# Editing a nanobody against a Nitrosopumilus output domain-containing protein

Target, Nitrosopumilus output domain-containing protein: MSESYDEYRELVAVAVEHALLVMGKLEFHKIQSVLHERYGITTANSLDNPEYLKNILRDYFGNSYQDILDTIYQVIDDKKDVKVIKDFLYVMGT

Starting nanobody, numbered sequentially along the chain: QVQLVESGGGLVQPGRSLRLSCAASGYLFSYAYVAWYRQAPGKQRELVASILSDGDTDYADSVKGRFTISRDNGKNTVYLQMNSLKPEDTAVYYCNVLAGEYWGQGTQVTVSS

Folding the sequences together gives this model.
Amino acid sequence: MSESYDEYRELVAVAVEHALLVMGKLEFHKIQSVLHERYGITTANSLDNPEYLKNILRDYFGNSYQDILDTIYQVIDDKKDVKVIKDFLYVMGT
Amino acid sequence: QVQLVESGGGLVQPGRSLRLSCAASGYLFSYAYVAWYRQAPGKQRELVASILSDGDTDYADSVKGRFTISRDNGKNTVYLQMNSLKPEDTAVYYCNVLAGEYWGQGTQVTVSS
Repeated sequence: MSESYDEYRELVAVAVEHALLVMGKLEFHKIQSVLHERYGITTANSLDNPEYLKNILRDYFGNSYQDILDTIYQVIDDKKDVKVIKDFLYVMGT
Repeated sequence: QVQLVESGGGLVQPGRSLRLSCAASGYLFSYAYVAWYRQAPGKQRELVASILSDGDTDYADSVKGRFTISRDNGKNTVYLQMNSLKPEDTAVYYCNVLAGEYWGQGTQVTVSS
């Protein structure tokens, strides 16, 4: 992976982590546990795994999923037009 | 890539204070959940204190009332103020972000007569 890709992976990881912690510390730890148990990943792997992340978050949060997405969009902000991030956000939003 | 640099460790007598710093790169820091961990020889790394982006904190029972974590987002730095140090606090102290994904190199704290 290039240095630019690593930076985008880090941004997306922080955005997802932050969005979950806004929901609550318990919710954050639960999601980390489910990601690990089901797919062997953590929120640090979010950029590479949007479908897995989306499925778990929709299942767990239901109608509150959009609140998580809104927070992710806020953190990503001026990087939302970067190709790999735009693709990630498209999957998360559909 | 996220880079973390810890500083402020040293050798001090019991009852004295130290202030550790963790300097981090970039704007990622202002949203990050940052934690201090420590590892004594022969022991597992243990959580000491953590701080959310909004300033909300948690502490291990063993340090509550003695240690204070704080952050300065303008300087991309998290601090650990360690008061009333005990020999049991002797360890390498690490800062961490992204749920254990990124660690600094650590700073040694030794509390000894």

All structures and effects on binding here are computed predictions, not measurements.

## Step 1: Position 99

In CDR3, Ala99 hydrogen-bonds through its backbone to target Glu17. What does serine in place of Ala99 do?

Result: It is predicted to destabilize the complex greatly. No reliable pose emerges, so contacts cannot explain why.

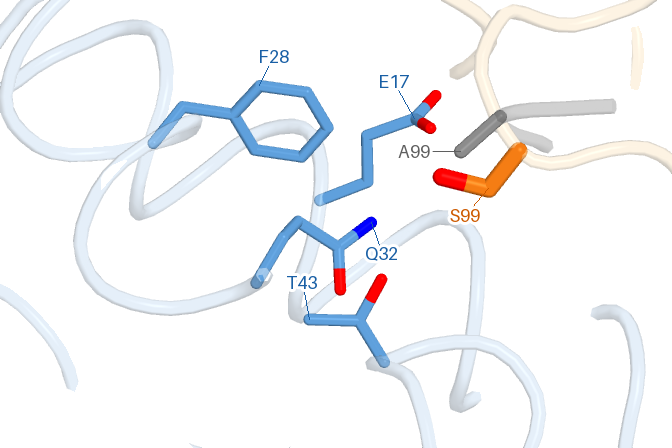
Serine (orange) in place of Ala99 (gray), laid onto the earlier pose, with target Glu17 and Gln32 in blue. In every panel, a dashed line is a polar contact in that particular model; the text goes by what most predictions agree on, which may be fewer bonds.

## Step 2: Position 27

Tyr27 in CDR1 rests against target Leu11. How does lysine in place of Tyr27 fare?

Result: The edit is predicted to destabilize the complex. Lysine finds no lasting contact, probably because its charge suits this nonpolar patch poorly.

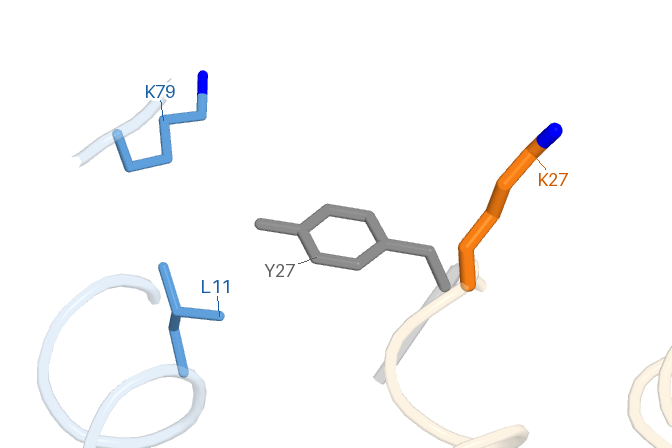
Lysine in place of Tyr27, with target Leu11 and Lys79.

## Step 3: Positions 52 and 102

Leu52 in CDR2 lies against target Leu21 and Lys25, while Tyr102 in CDR3 contacts and hydrogen-bonds to target Glu10. What follows from isoleucine in place of Leu52 and asparagine in place of Tyr102?

Result: A large destabilization is predicted, and the pose becomes uncertain. Either edit could be responsible.

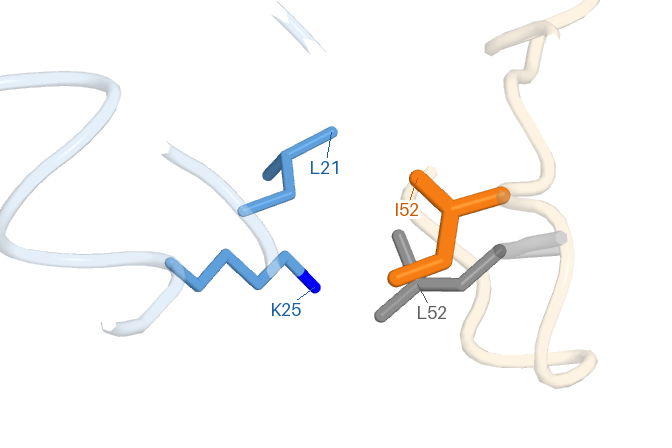
Isoleucine in place of Leu52, with target Leu21 and Lys25.

## Step 4: Positions 27 and 33

In CDR1, Tyr27 touches target Leu11 and Tyr33 touches target Leu21. What about phenylalanine in place of Tyr27 and serine in place of Tyr33?

Result: Together they are predicted to destabilize the complex. Phe27 meets target Val14, Ser33 only grazes target Glu17 and Leu21, and Ala99 loses its backbone bond. Reduced packing at 33 may matter, but neither edit is isolated.

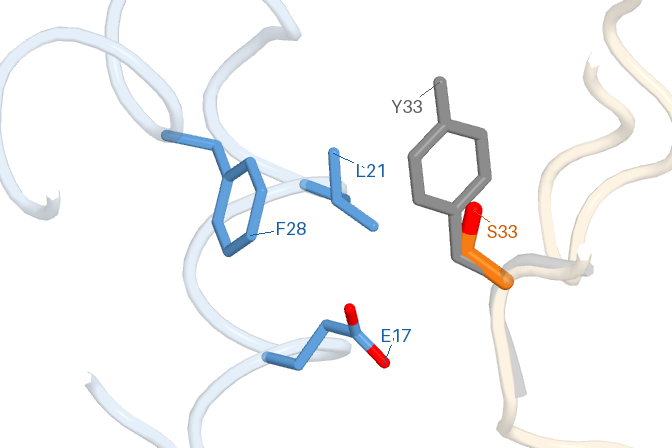
Serine in place of Tyr33, with target Glu17, Leu21 and Phe28.

## Step 5: Position 57

Thr57 in CDR2 just brushes target Lys25. Does alanine in place of Thr57 matter?

Result: It is predicted to stabilize the complex and enters the working design. Ala57 makes no lasting target contact, leaving the gain unexplained.

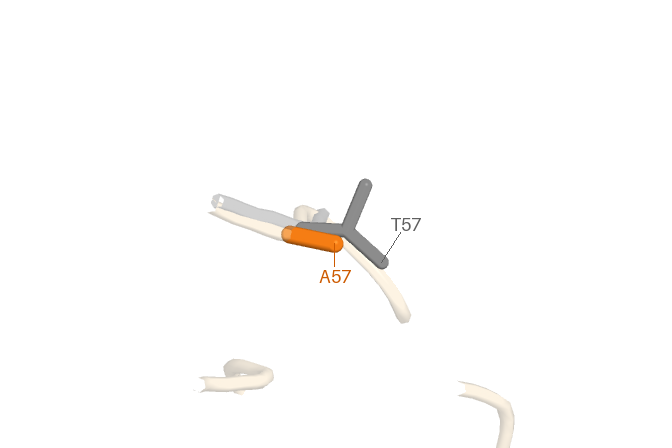
Alanine in place of Thr57, with no target residue close enough to draw.

## Step 6: Position 27

In the working design, Tyr27 now has no persistent target contact. What does isoleucine in place of Tyr27 do?

Result: The prediction is a more stable complex, so Ile27 stays. It settles against target Val14, although framework Val2 loses its backbone hydrogen bond to target Glu10. A compact hydrophobic side chain probably fits here better than tyrosine or lysine.

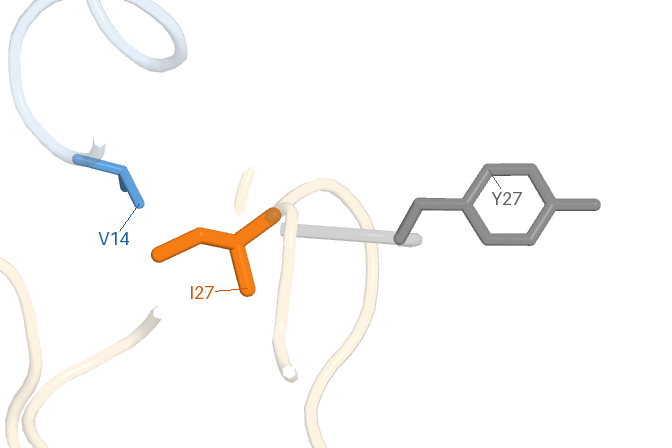
Isoleucine in place of Tyr27 near target Val14, with the earlier binder laid onto the new pose.

## Step 7: Position 31

Tyr31 in CDR1 sits against target His18 and Val75. How does arginine in place of Tyr31 compare?

Result: Arginine is predicted to destabilize the complex sharply. It touches the same residues and Val2 regains its bond, so the contacts offer little explanation. An aromatic ring may suit this surface better than a flexible, charged chain.

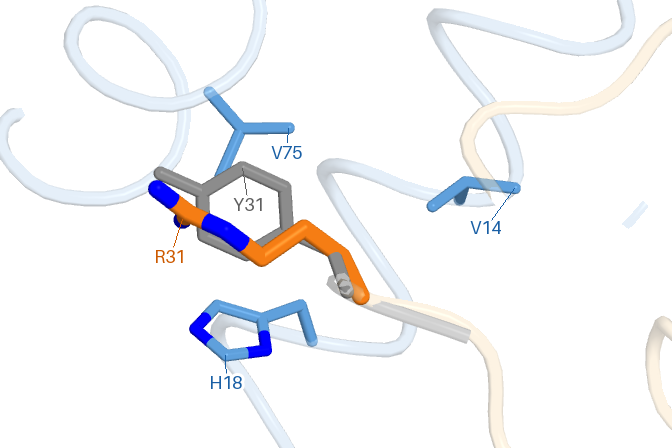
Arginine in place of Tyr31, with target Val14, His18 and Val75.

## Step 8: Position 33

Tyr33 now spans target Glu17, Leu21 and Phe28. What happens with histidine in place of Tyr33?

Result: The complex is predicted to lose stability. His33 keeps the Leu21 contact and forms a backbone hydrogen bond with Glu17, but no longer packs against Glu17 or Phe28. The smaller ring probably covers too little surface.

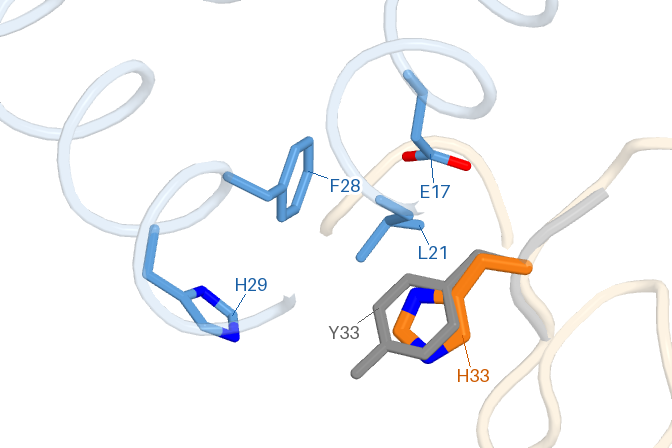
Histidine in place of Tyr33, with target Glu17, Leu21 and Phe28.

## Step 9: Positions 32 and 99

Ala32 in CDR1 grazes target Val14, and Ala99 now only skims target Glu17 and Gln32. What comes of leucine in place of Ala32 and serine in place of Ala99?

Result: The pair is predicted to stabilize the complex, and both join the working design. Leu32 still only grazes Val14, while Ser99 hydrogen-bonds to Glu17 and Gln32. Those bonds may help, but serine fared badly in step 1, so any benefit seems to depend on other edits.

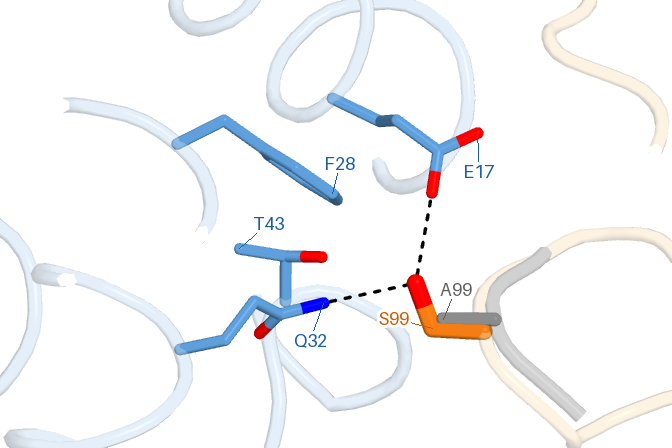
Serine in place of Ala99, with target Glu17 and Gln32.

## Step 10: Positions 27 and 99

Ile27 contacts target Val14, and Ser99 bonds to target Glu17 and Gln32. What about tyrosine in place of Ile27 and alanine in place of Ser99?

Result: These reversions are predicted to destabilize the complex. Tyr27 only brushes target Leu11, Ala99 lacks serine's hydrogen bonds, and Tyr33 stops packing against Glu17. New contacts, including binder Leu28 with target Val14, apparently cannot compensate. The edits' separate shares are unknown.

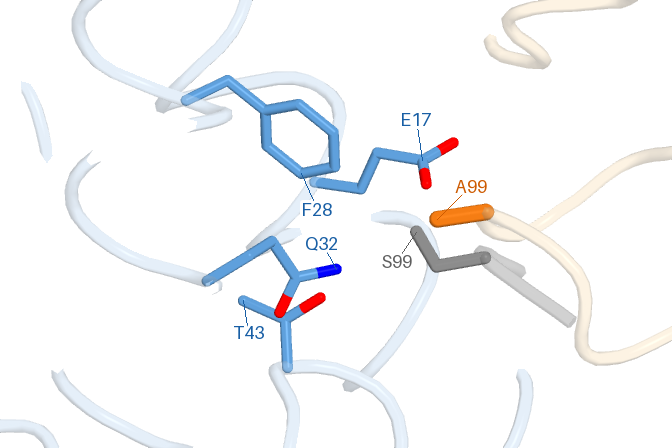
Alanine in place of Ser99, with target Glu17 and Gln32.

## Step 11: Position 33

Tyr33 covers target Glu17, Leu21 and Phe28. What does glycine in place of Tyr33 do?

Result: Severe destabilization is predicted, with no dependable pose. Removing the side chain probably sacrifices even more packing than histidine does.

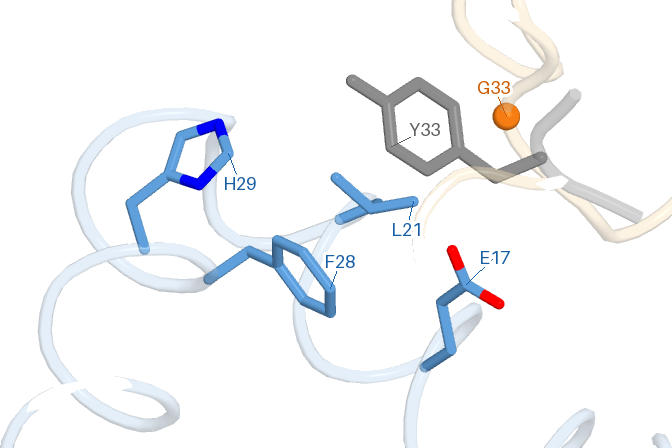
Glycine in place of Tyr33, with target Glu17, Leu21 and Phe28.

## Step 12: Position 98

Leu98 in CDR3 nestles against target Ala13 and Val14. How does histidine in place of Leu98 fare?

Result: It is predicted to destabilize the complex greatly. His98 touches Val14 and hydrogen-bonds to target Glu17, but leaves Ala13, and Ile27 loses its Val14 contact. The polar ring seems to disrupt a hydrophobic cluster worth more than the new bond.

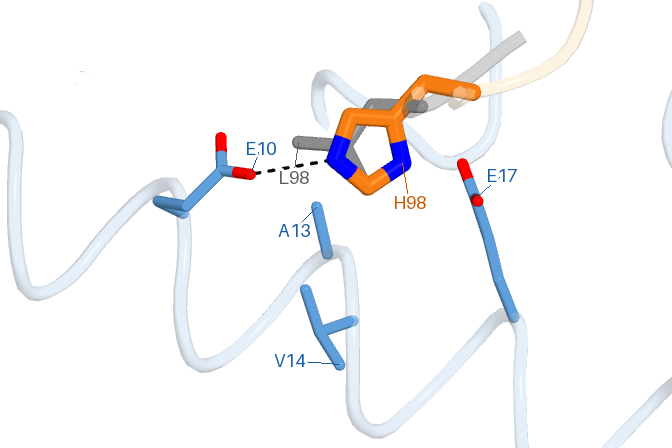
Histidine in place of Leu98, with target Ala13, Val14 and Glu17.

## Step 13: Position 34

Val34 in CDR1 has no lasting target contact. Does proline in place of Val34 matter?

Result: The predicted complex is far less stable. Pro34 has no lasting contact either, but its rigid ring and missing backbone NH may distort the support for neighboring Tyr33.

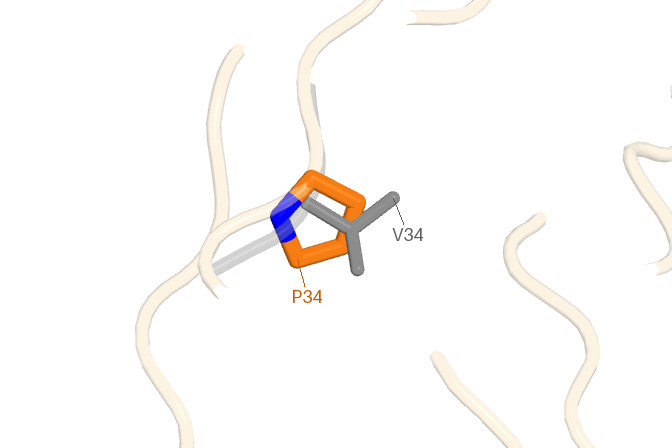
Proline in place of Val34, with no target residue close enough to draw.

## Step 14: Position 102

Tyr102 lies against target Glu10 and hydrogen-bonds to it. What follows from tryptophan in place of Tyr102?

Result: This edit is predicted to destabilize the complex strongly. Trp102 still touches Glu10 but loses the bond, suggesting that tyrosine's hydroxyl matters. Tyr33 and Asp58 also lose some packing, despite contacts gained by Val2 and Leu32.

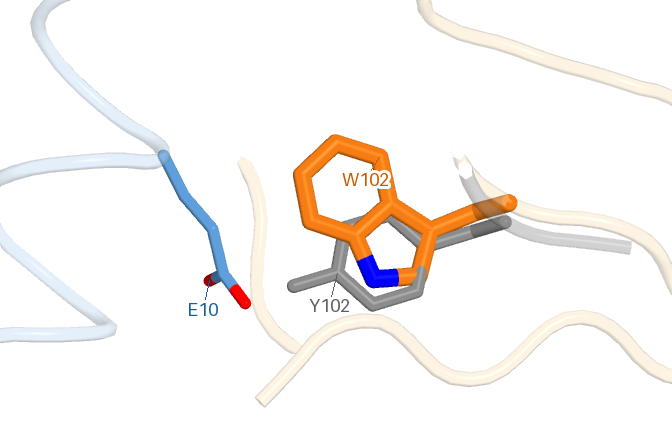
Tryptophan in place of Tyr102, with target Glu10.

## Step 15: Positions 31 and 52

Tyr31 contacts target His18 and Val75, and Leu52 contacts target Leu21 and Lys25. What about aspartate in place of Tyr31 and asparagine in place of Leu52?

Result: Predicted stability falls steeply, and no trustworthy pose remains. Both edits trade nonpolar surface for polar groups, a plausible cause, though neither is tested alone.

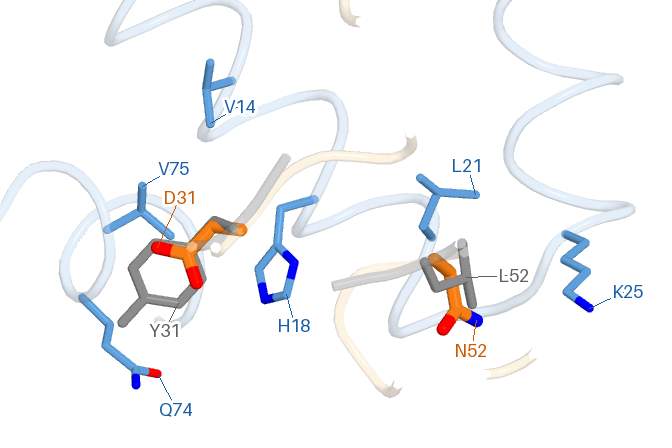
Aspartate in place of Tyr31 and asparagine in place of Leu52, laid onto the earlier pose, with target His18, Leu21, Lys25 and Val75.

## Step 16: Position 53

Ser53 in CDR2 lightly touches target His18. What does histidine in place of Ser53 do?

Result: Predicted stability is essentially unchanged, and the working design keeps serine. His53 rests against His18, but the added contact brings no evident gain.

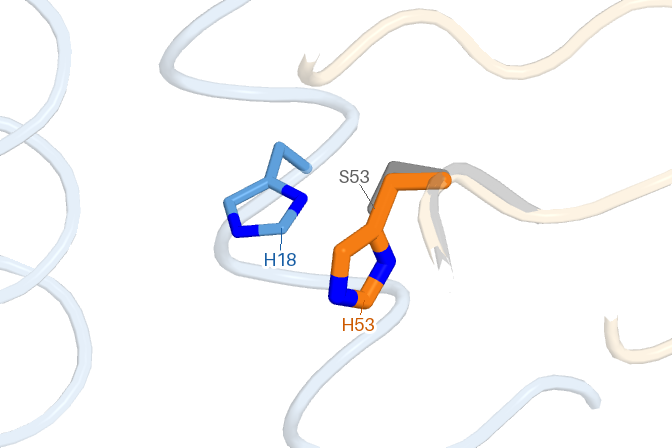
Histidine in place of Ser53, with target His18.

## What this target wants

The best design carries Ile27, Leu32, Ala57 and Ser99, and is predicted to form a much more stable complex than the starting nanobody.

Final sequence: QVQLVESGGGLVQPGRSLRLSCAASGILFSYLYVAWYRQAPGKQRELVASILSDGDADYADSVKGRFTISRDNGKNTVYLQMNSLKPEDTAVYYCNVLSGEYWGQGTQVTVSS

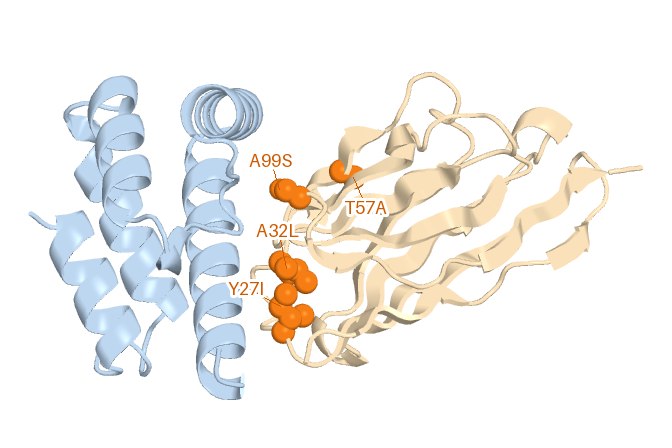
The final complex, with the target pale blue, the binder pale orange and the changed side chains as orange spheres.

The predictions favor hydrophobic packing along the target's helical surface: binder Ile27 and Leu98 around target Val14, and Leu52 against target Leu21 and Lys25. They favor tyrosine at 31 against target His18 and Val75, at 33 across target Glu17, Leu21 and Phe28, and at 102, where it bonds to target Glu10.

Among polar contacts, Ser99 bonds to target Glu17 and Gln32, but is favored only alongside the other retained edits. Binder Asp56 and Asp58 form salt bridges with target Lys25, though neither is tested.

The predictions disfavor positive charge at 27 or 31, smaller side chains at 33, proline at 34, histidine at 98 and tryptophan at 102.